Target, a putative restriction endonuclease domain-containing protein from Anaerolineae (possibly a single domain of it): MTVEELAKLPPDQSRGELIRGEFSSMSPAGHSHGSIASNILLFVATFVRDHKLGKTYAAETGFILARDPDTVRAPDAAFVRTERLANQPATGFFEGAPDLAVEVISPSETVDEVESKVIDYLEAGTALVWLIYPRTQTVTIYRSLTDIEILTIEGTLDGGKLLPGFSVSLQEIFE

Starting nanobody: EVQLVESGGGVVQPGGSLRLSCVASRIIIRLNAIAWYRQTPGNQRDWLATINARLYPTYADSVKGRFTVSRDNAKNTVYLQMNSLRPEDTALYYCRDDNGDYWGQGTLVTVSS

The two are predicted to dock like this:
């Protein structure tokens, strides 16, 4: 299935992701997942707007990561730097990877599914992937497949070079 | 460690074409997105184009339709084909590993008669 074929489907059959040409439907998130995603987006969006760094995106925003076969991922939150916002279509999915992808991990997701998301983002050029684990109250930060950091509830999530000066405690994220 | 080396810069007349090359570590070019930037004196580096590990290219508005990014994994090389060059394209051109924030040393492009 291509992005173009997905766009021709009825709206009630087209909510989901493409993973190497295979459609994966999305279900509504649980309220706890939604609350955490909202917290993260609030902190990132406020910082990005205040510092004019680019644009943030809420859940269910599609990002085209590859073609032939097509991959479209819909992270729970995302950020794209200002200089990469040009040349986007008026409607449809964002063409290209986000610079930051945030995934709030549900208990139903397998290790293989989570790893697949991380690889898809990193291979597409995403600079930071944040995996938020509500069950354990941890955050895993991928800067590359070989540069990984795990934070626990006592830790602070740092924006690094991508979001210079961004900092939020995990306690605030999981509140 | 990542090493990136640009080449192919030079002097060309307006309307002309150049092809830049960025040679990178074999592992890096297979796993990472590689981007092209340019810089004029006194200014920040401007993003131009990216080609990701899955061969999907994206472009800045300023160069779409004139520049084409591509990669040849067998040669560990990313290319920037620049057509219809203008005097405002005169700059130092860099390739960058977008995932790891590594830069090449740059190659100079001059567009003048």
């Amino acid at each position: 299935m291509t992005v173009e074929e997905l766009a021709k489907l009825p709206p009630d059959q087209s909510r989901g992701e493409l993973i190497r040409g295979e459609f994966s439907s999305m279900s509504p998130a649980g309220h706890s997942h939604g609350s955490i995603a909202s917290n993260i987006l609030l902190f990132v969006a406020t910082f990005v707007r205040d510092h004019k760094l680019g644009k943030t995106y809420a859940a269910e925003t599609g990002f085209i990561l590859a073609r032939d076969p097509d991959t479209v991922r819909a992270p729970d939150a995302a950020f794209v730097r200002t200089e990469r916002l040009a040349n986007q279509p008026a409607t449809g999915f964002f063409e290209g990877a986000p610079d930051l992808a945030v995934e709030v991990i549900s208990p139903s997701e397998t290790v293989d599914e989570v790893e697949s998301k991380v690889i898809d983002y990193l291979e597409a050029g995403t600079a930071l992937v944040w995996l938020i684990y509500p069950r354990t109250q941890t955050v895993t930060i991928y800067r590359s497949l070989t540069d990984i950091e795990i934070l626990t509830i006592e830790g602070t999530l740092d924006g690094g070079k991508l979001l210079p000066g961004f900092s939020v405690s995990l306690q605030e994220i999981f509140e | 460690e990542v090493q990136l080396v640009e080449s192919g810069g030079g002097v060309v007349q307006p309307g002309g074409s150049l092809r830049l090359s960025c040679v990178a570590s074999r592992i890096i070019i297979r796993l990472n997105a590689i981007a092209w930037y340019r810089q004029t004196p006194g200014n920040q580096r401007d993003w131009l184009a990216t080609i990701n590990a899955r061969l999907y290219p994206t472009y800045a508005d300023s160069v779409k339709g004139r520049f084409t990014v591509s990669r040849d994994n067998a040669k560990n090389t990313v290319y920037l084909q620049m057509n219809s060059l203008r005097p405002e394209d005169t700059a130092l051109y860099y390739c960058r590993d977008d995932n790891g924030d590594y830069w090449g040393q740059g190659t100079l492009v001059t567009v003048s008669s």

The site spans the target's I64–A66 strand, the helix bearing D120–A124, and a patch around R81, E83 and R84. The binder meets it with CDR2, CDR3 and framework residues, numbered sequentially rather than by an antibody scheme. All structures and binding outcomes here are computed, not measured.

## Position 59, tryptophan

Problem: What does Y to W at position 59, in the binder's CDR2, do?

Solution: It is predicted to impair binding. Y59 only grazes the target's N87, and the variant has no reliable pose. So faint a contact does little to explain the loss, and the starting design remains the running best.

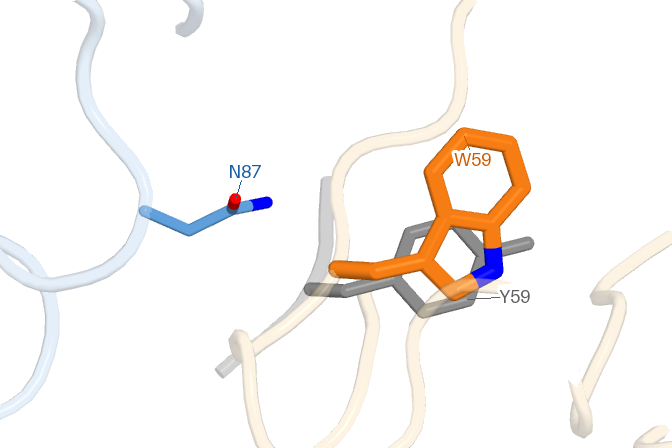
Y to W at position 59 near the target's N87, with the old side chain gray, the new one orange and target residues blue. The close-ups each come from a single predicted structure, whose polar contacts are dashed; the text counts only contacts that most of the models share.

## Position 54, tyrosine

Problem: How does Y in place of R at CDR2 position 54 fare?

Solution: The modelled interaction gets far weaker. The binder's R54, though near the target's like-charged R20, packs against its A66 and forms salt bridges with its D120 and E123. The variant cannot be placed with confidence, probably because neutral tyrosine cannot pair with those acids as arginine does.

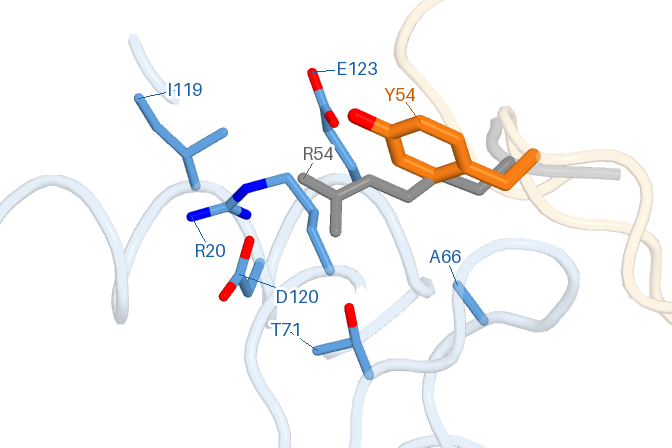
R to Y at position 54, overlaid on the earlier pose, with target R20, A66, D120 and E123.

## Position 52, tryptophan

Problem: What follows from N to W at position 52, in CDR2?

Solution: The mutation is predicted to be strongly deleterious. The binder's N52 hydrogen-bonds to the backbone of target L65 and rests against target A124. Tryptophan leaves the pose uncertain; its bulky ring is unlikely to reproduce the fit of a small amide.

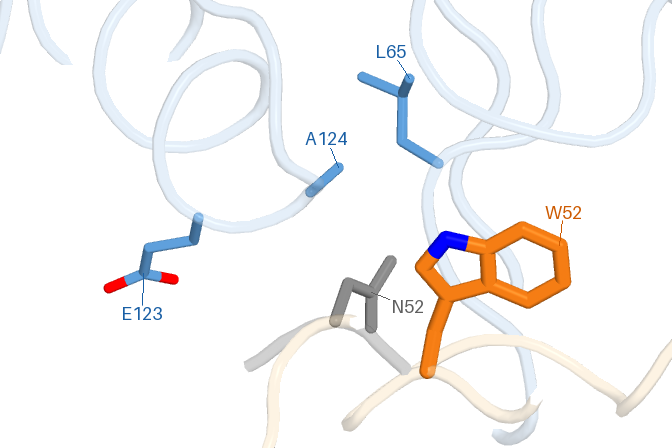
N to W at position 52, with target L65, E123 and A124.

## Position 53, isoleucine

Problem: What is the effect of A to I at CDR2 position 53?

Solution: This variant is far inferior by the score. The binder's A53 lies against target E123, and their backbones share a hydrogen bond. No dependable pose emerges with isoleucine, which suggests that a larger side chain obstructs this close approach.

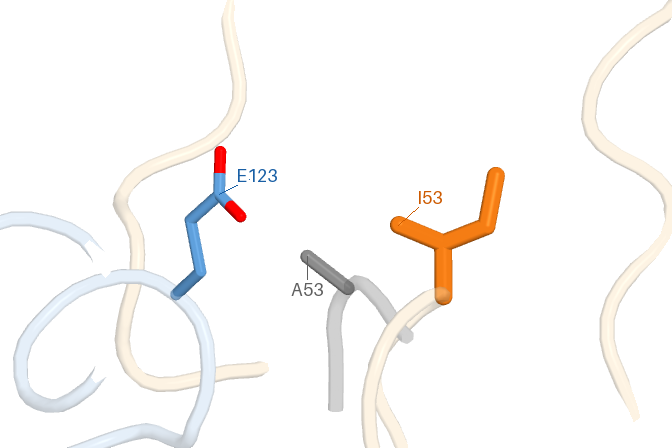
A to I at position 53, overlaid on the earlier pose, with target E123.

## Position 53, histidine

Problem: And A to H at position 53?

Solution: It is predicted to impair binding severely. Alanine's snug contact with target E123 again gives way to an uncertain pose. A polar ring and a branched hydrocarbon both lose, so size is the likely common cause.

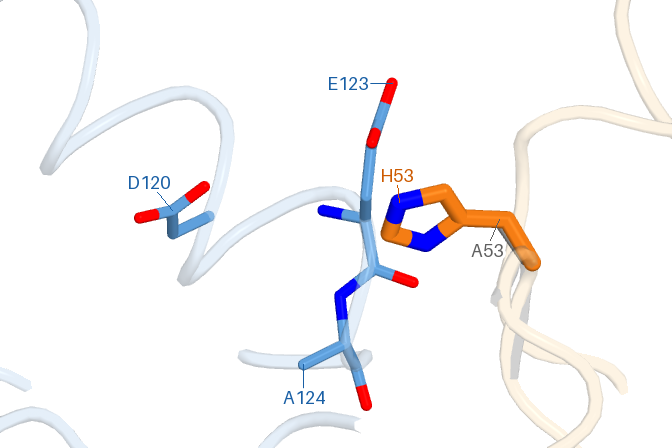
A to H at position 53, overlaid on the earlier pose, with target D120, E123 and A124.

## Position 99, methionine

Problem: How does N to M at position 99, in CDR3, compare with the running best?

Solution: It is much inferior by the score. The binder's N99 hydrogen-bonds to the target backbone at L122 and T126. Methionine has no amide to make those bonds, which may be why the variant finds no convincing placement.

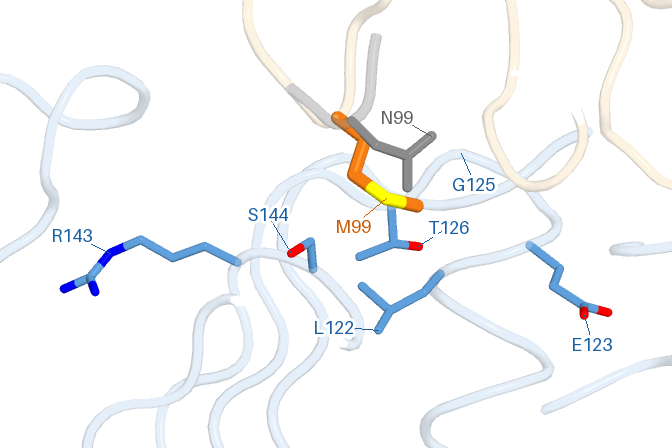
N to M at position 99, with target L122, G125 and T126.

## Position 33, serine

Problem: What happens with A to S at position 33, in CDR1?

Solution: The modelled interaction gets weaker. The binder's A33 just brushes target A124 and G125, and with serine the pose is unresolved. These light contacts offer no clear explanation.

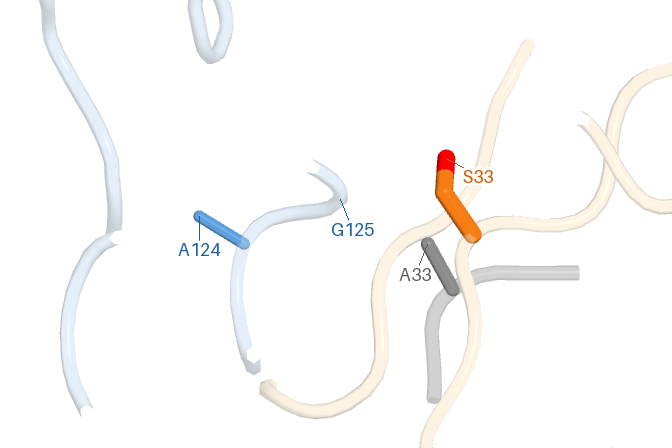
A to S at position 33, with target A124 and G125.

## Position 56, aspartate

Problem: Where does Y to D at CDR2 position 56 lead?

Solution: A large loss of binding is predicted. The binder's Y56 lies along target I64, L65, A66 and R67, a largely nonpolar stretch. Short, charged aspartate gives no trustworthy pose, presumably because it cannot cover that surface as the ring does.

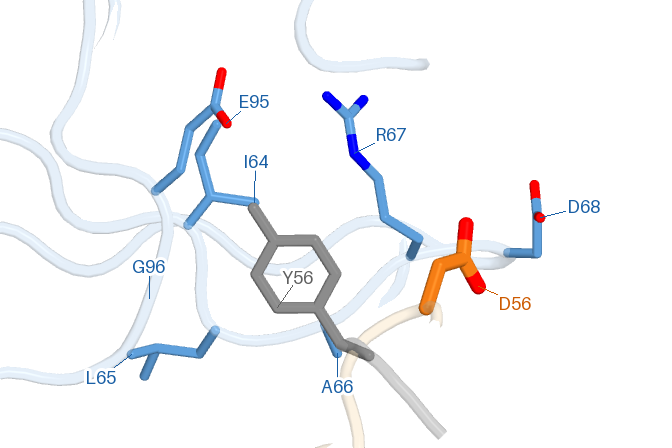
Y to D at position 56, with target I64, L65, A66 and R67.

## Position 56, leucine

Problem: What about Y to L at position 56?

Solution: This too is predicted to be highly deleterious. No firm pose replaces tyrosine's packing along target I64–R67. Hydrophobicity alone seems insufficient, and the reach and flat face of tyrosine may be what both replacements lack.

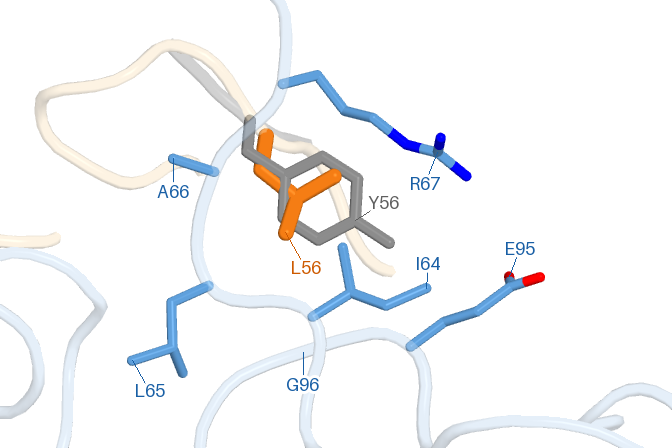
Y to L at position 56, with target I64, L65, A66 and R67.

## Position 31, tyrosine

Problem: What does L to Y at position 31, in CDR1, do?

Solution: It is predicted to improve binding, and this variant becomes the running best. Tyrosine, like leucine, only skims target L122 and E123. Elsewhere, the binder's A60 now packs against target N87, so the benefit may come from a shift in seating rather than from the ring's own contacts.

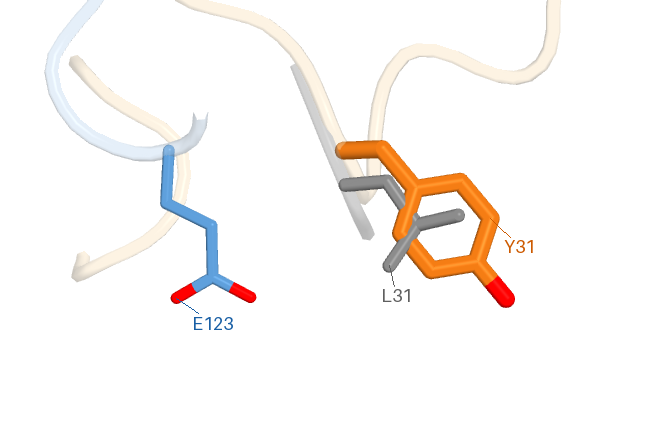
L to Y at position 31, with target E123.

## Position 54, phenylalanine

Problem: With Y31 in place, how does R to F at position 54 fare?

Solution: The variant is far inferior by the score. The binder's R54 bridges to target D120 and E123, whereas phenylalanine yields no credible pose. Together with the tyrosine variant, this suggests that an aromatic ring cannot stand in for the positive charge.

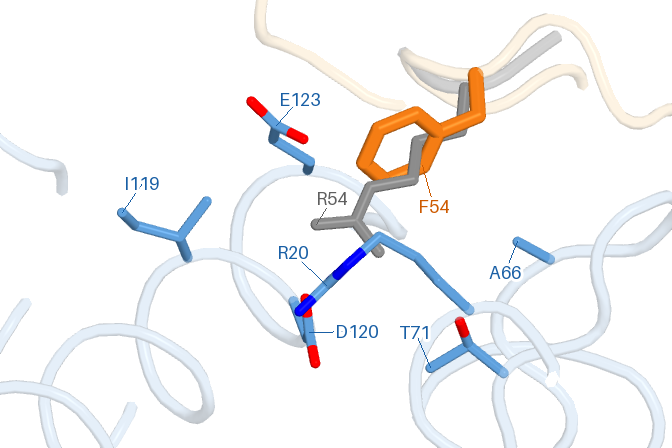
R to F at position 54, overlaid on the earlier pose, with target R20, A66, D120 and E123.

## Position 58, alanine

Problem: What follows from T to A at CDR2 position 58?

Solution: The modelled interaction gets much weaker. In the running best, the binder's T58 packs against E95 in a target loop, while the variant's placement is doubtful. Trimming the side chain may remove that contact or loosen CDR2 itself.

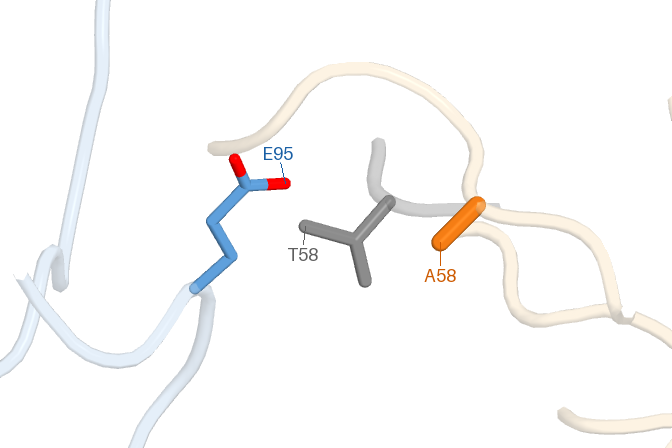
T to A at position 58, with target E95.

## Position 57, threonine

Problem: What is the effect of P to T at CDR2 position 57?

Solution: The mutation is predicted to be beneficial and joins Y31 in the running best. Neither residue keeps steady contact with the target, but the backbone of the binder's G100 gains a hydrogen bond to target K161. Replacing rigid proline may let the binder settle differently, though the contacts do not show how.

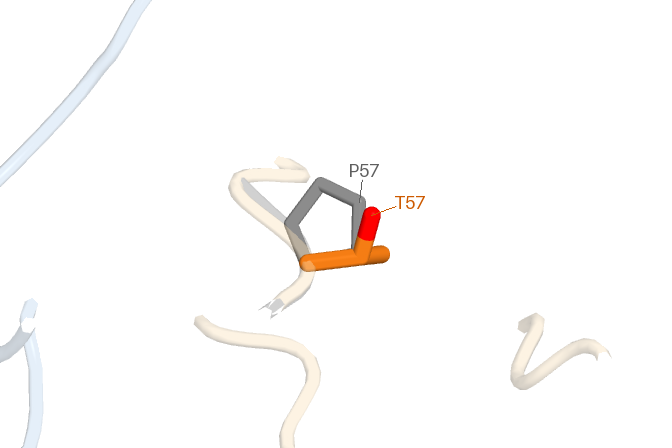
P to T at position 57, with no target residue close enough to be drawn.

## Position 52, aspartate

Problem: How does N to D at position 52 compare with the running best?

Solution: It is predicted to impair binding sharply. The binder's N52 hydrogen-bonds to the backbone of target L65, while the aspartate variant has no well-defined pose. Aspartate is about the same size but charged and unable to donate a hydrogen bond, so the amide itself appears to matter.

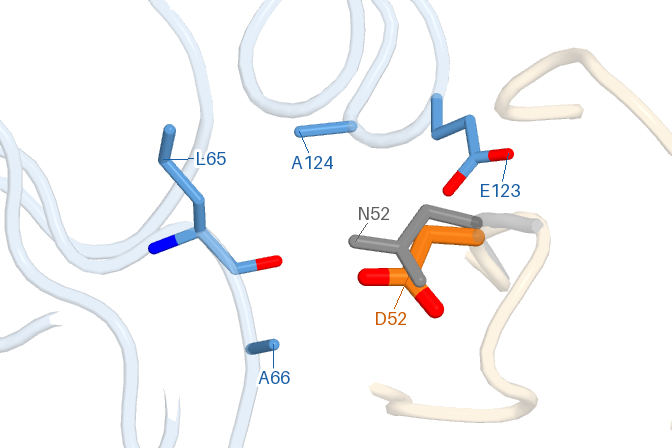
N to D at position 52, overlaid on the earlier pose, with target L65, A66, E123 and A124.

## Position 101, glutamate

Problem: What happens with D to E at position 101, in CDR3?

Solution: The variant is superior by the score and becomes the running best, keeping Y31 and T57. The binder's D101 forms a salt bridge with target R81, packs on target K161 and bonds to it through its own backbone. E101 instead lies against target A127, K161 and L162 and hydrogen-bonds to the L162 backbone, probably helped by its extra reach.

Meanwhile the binder's D98 takes over the salt bridge with target R81. The binder's R96 now packs against that arginine, and its Y37 regains a hydrogen bond to it seen in the starting design.

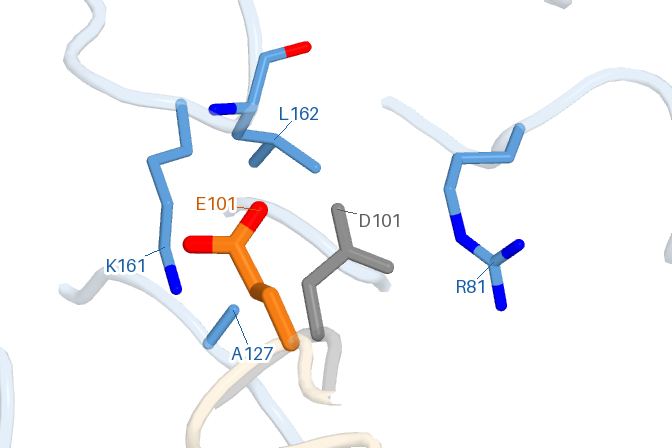
D to E at position 101, with target R81, A127, K161 and L162.

## Position 100, proline

Problem: Where does G to P at CDR3 position 100 lead?

Solution: The modelled interaction gets far weaker. The backbone of the binder's G100 hydrogen-bonds to target K161, but proline makes no lasting contact. The binder's Y37 and R96 also lose their contacts with target R81, and its A60 leaves target N87. Proline restricts the backbone and lacks an NH, so it plausibly reshapes the loop.

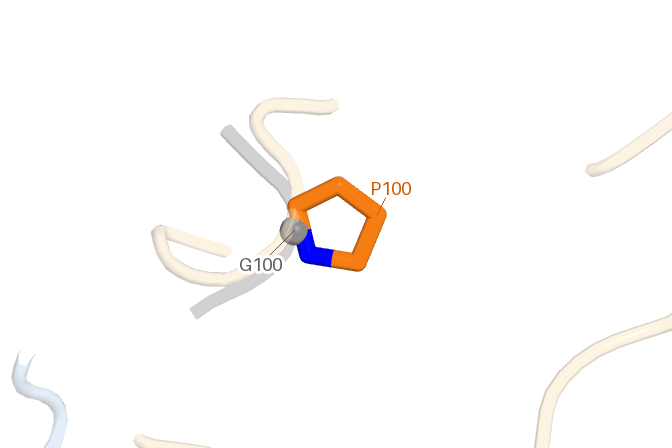
G to P at position 100, with no target residue close enough to be drawn.

## Position 52, glutamate

Problem: What does N to E at position 52 do?

Solution: It is predicted to be strongly deleterious. Asparagine's contacts with target L65 and A124 give way to an unreliable pose. As with tryptophan and aspartate, the likely reason is that the site suits a compact, neutral hydrogen-bond donor.

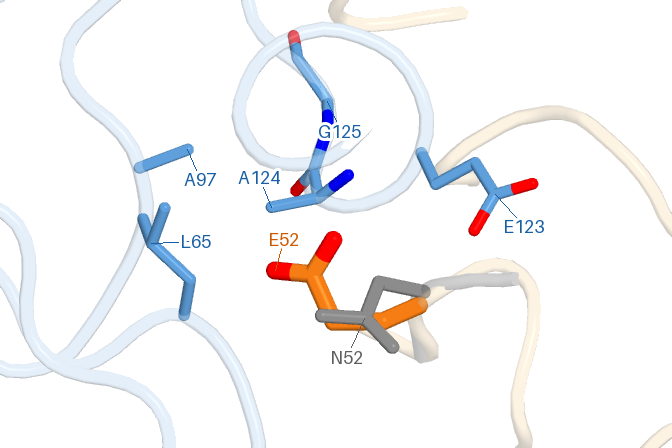
N to E at position 52, overlaid on the earlier pose, with target L65, E123 and A124.

## The overall best design

The best design carries L to Y at position 31, P to T at position 57 and D to E at position 101. It is far superior to the start by the score, and its interface is predicted with confidence.

Final sequence: EVQLVESGGGVVQPGGSLRLSCVASRIIIRYNAIAWYRQTPGNQRDWLATINARLYTTYADSVKGRFTVSRDNAKNTVYLQMNSLRPEDTALYYCRDDNGEYWGQGTLVTVSS

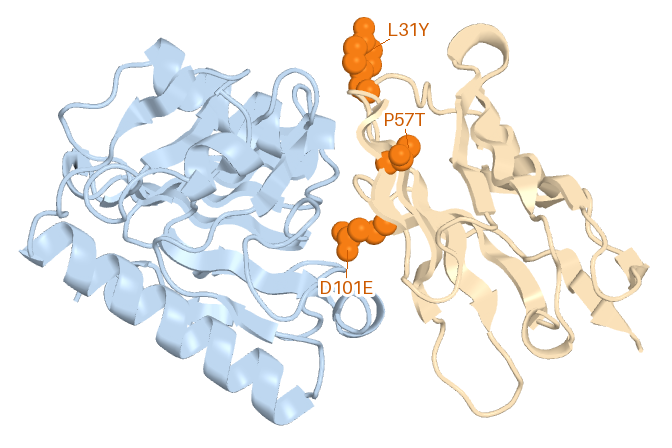
The final complex, with the target pale blue, the binder pale orange and the side chains that differ from the start as orange spheres.

## What the target wants

In the binder's CDR2, the predictions favor a small amide at 52 for the target's L65 backbone, alanine at 53 against target E123, and arginine at 54 for target D120 and E123. They also favor tyrosine at 56 along target I64–R67 and threonine at 58 against target E95.

In CDR3, they favor asparagine at 99 for the target's L122 and T126 backbone, glycine at 100 beside target K161, and glutamate at 101 reaching target L162. The binder's Y37 and D98 engage target R81, and its W47 meets target E83, R84 and N87, though these positions are untested. The binder's Y31 and T57 are preferred, apparently for indirect reasons.

The predictions argue against enlarging binder positions 52 or 53, putting an acid at 52, swapping the charge at 54 for a ring, and shrinking 56 or 58. Methionine at 99 and proline at 100 are also strongly disfavored, as are serine at 33 and tryptophan at 59 to a lesser degree.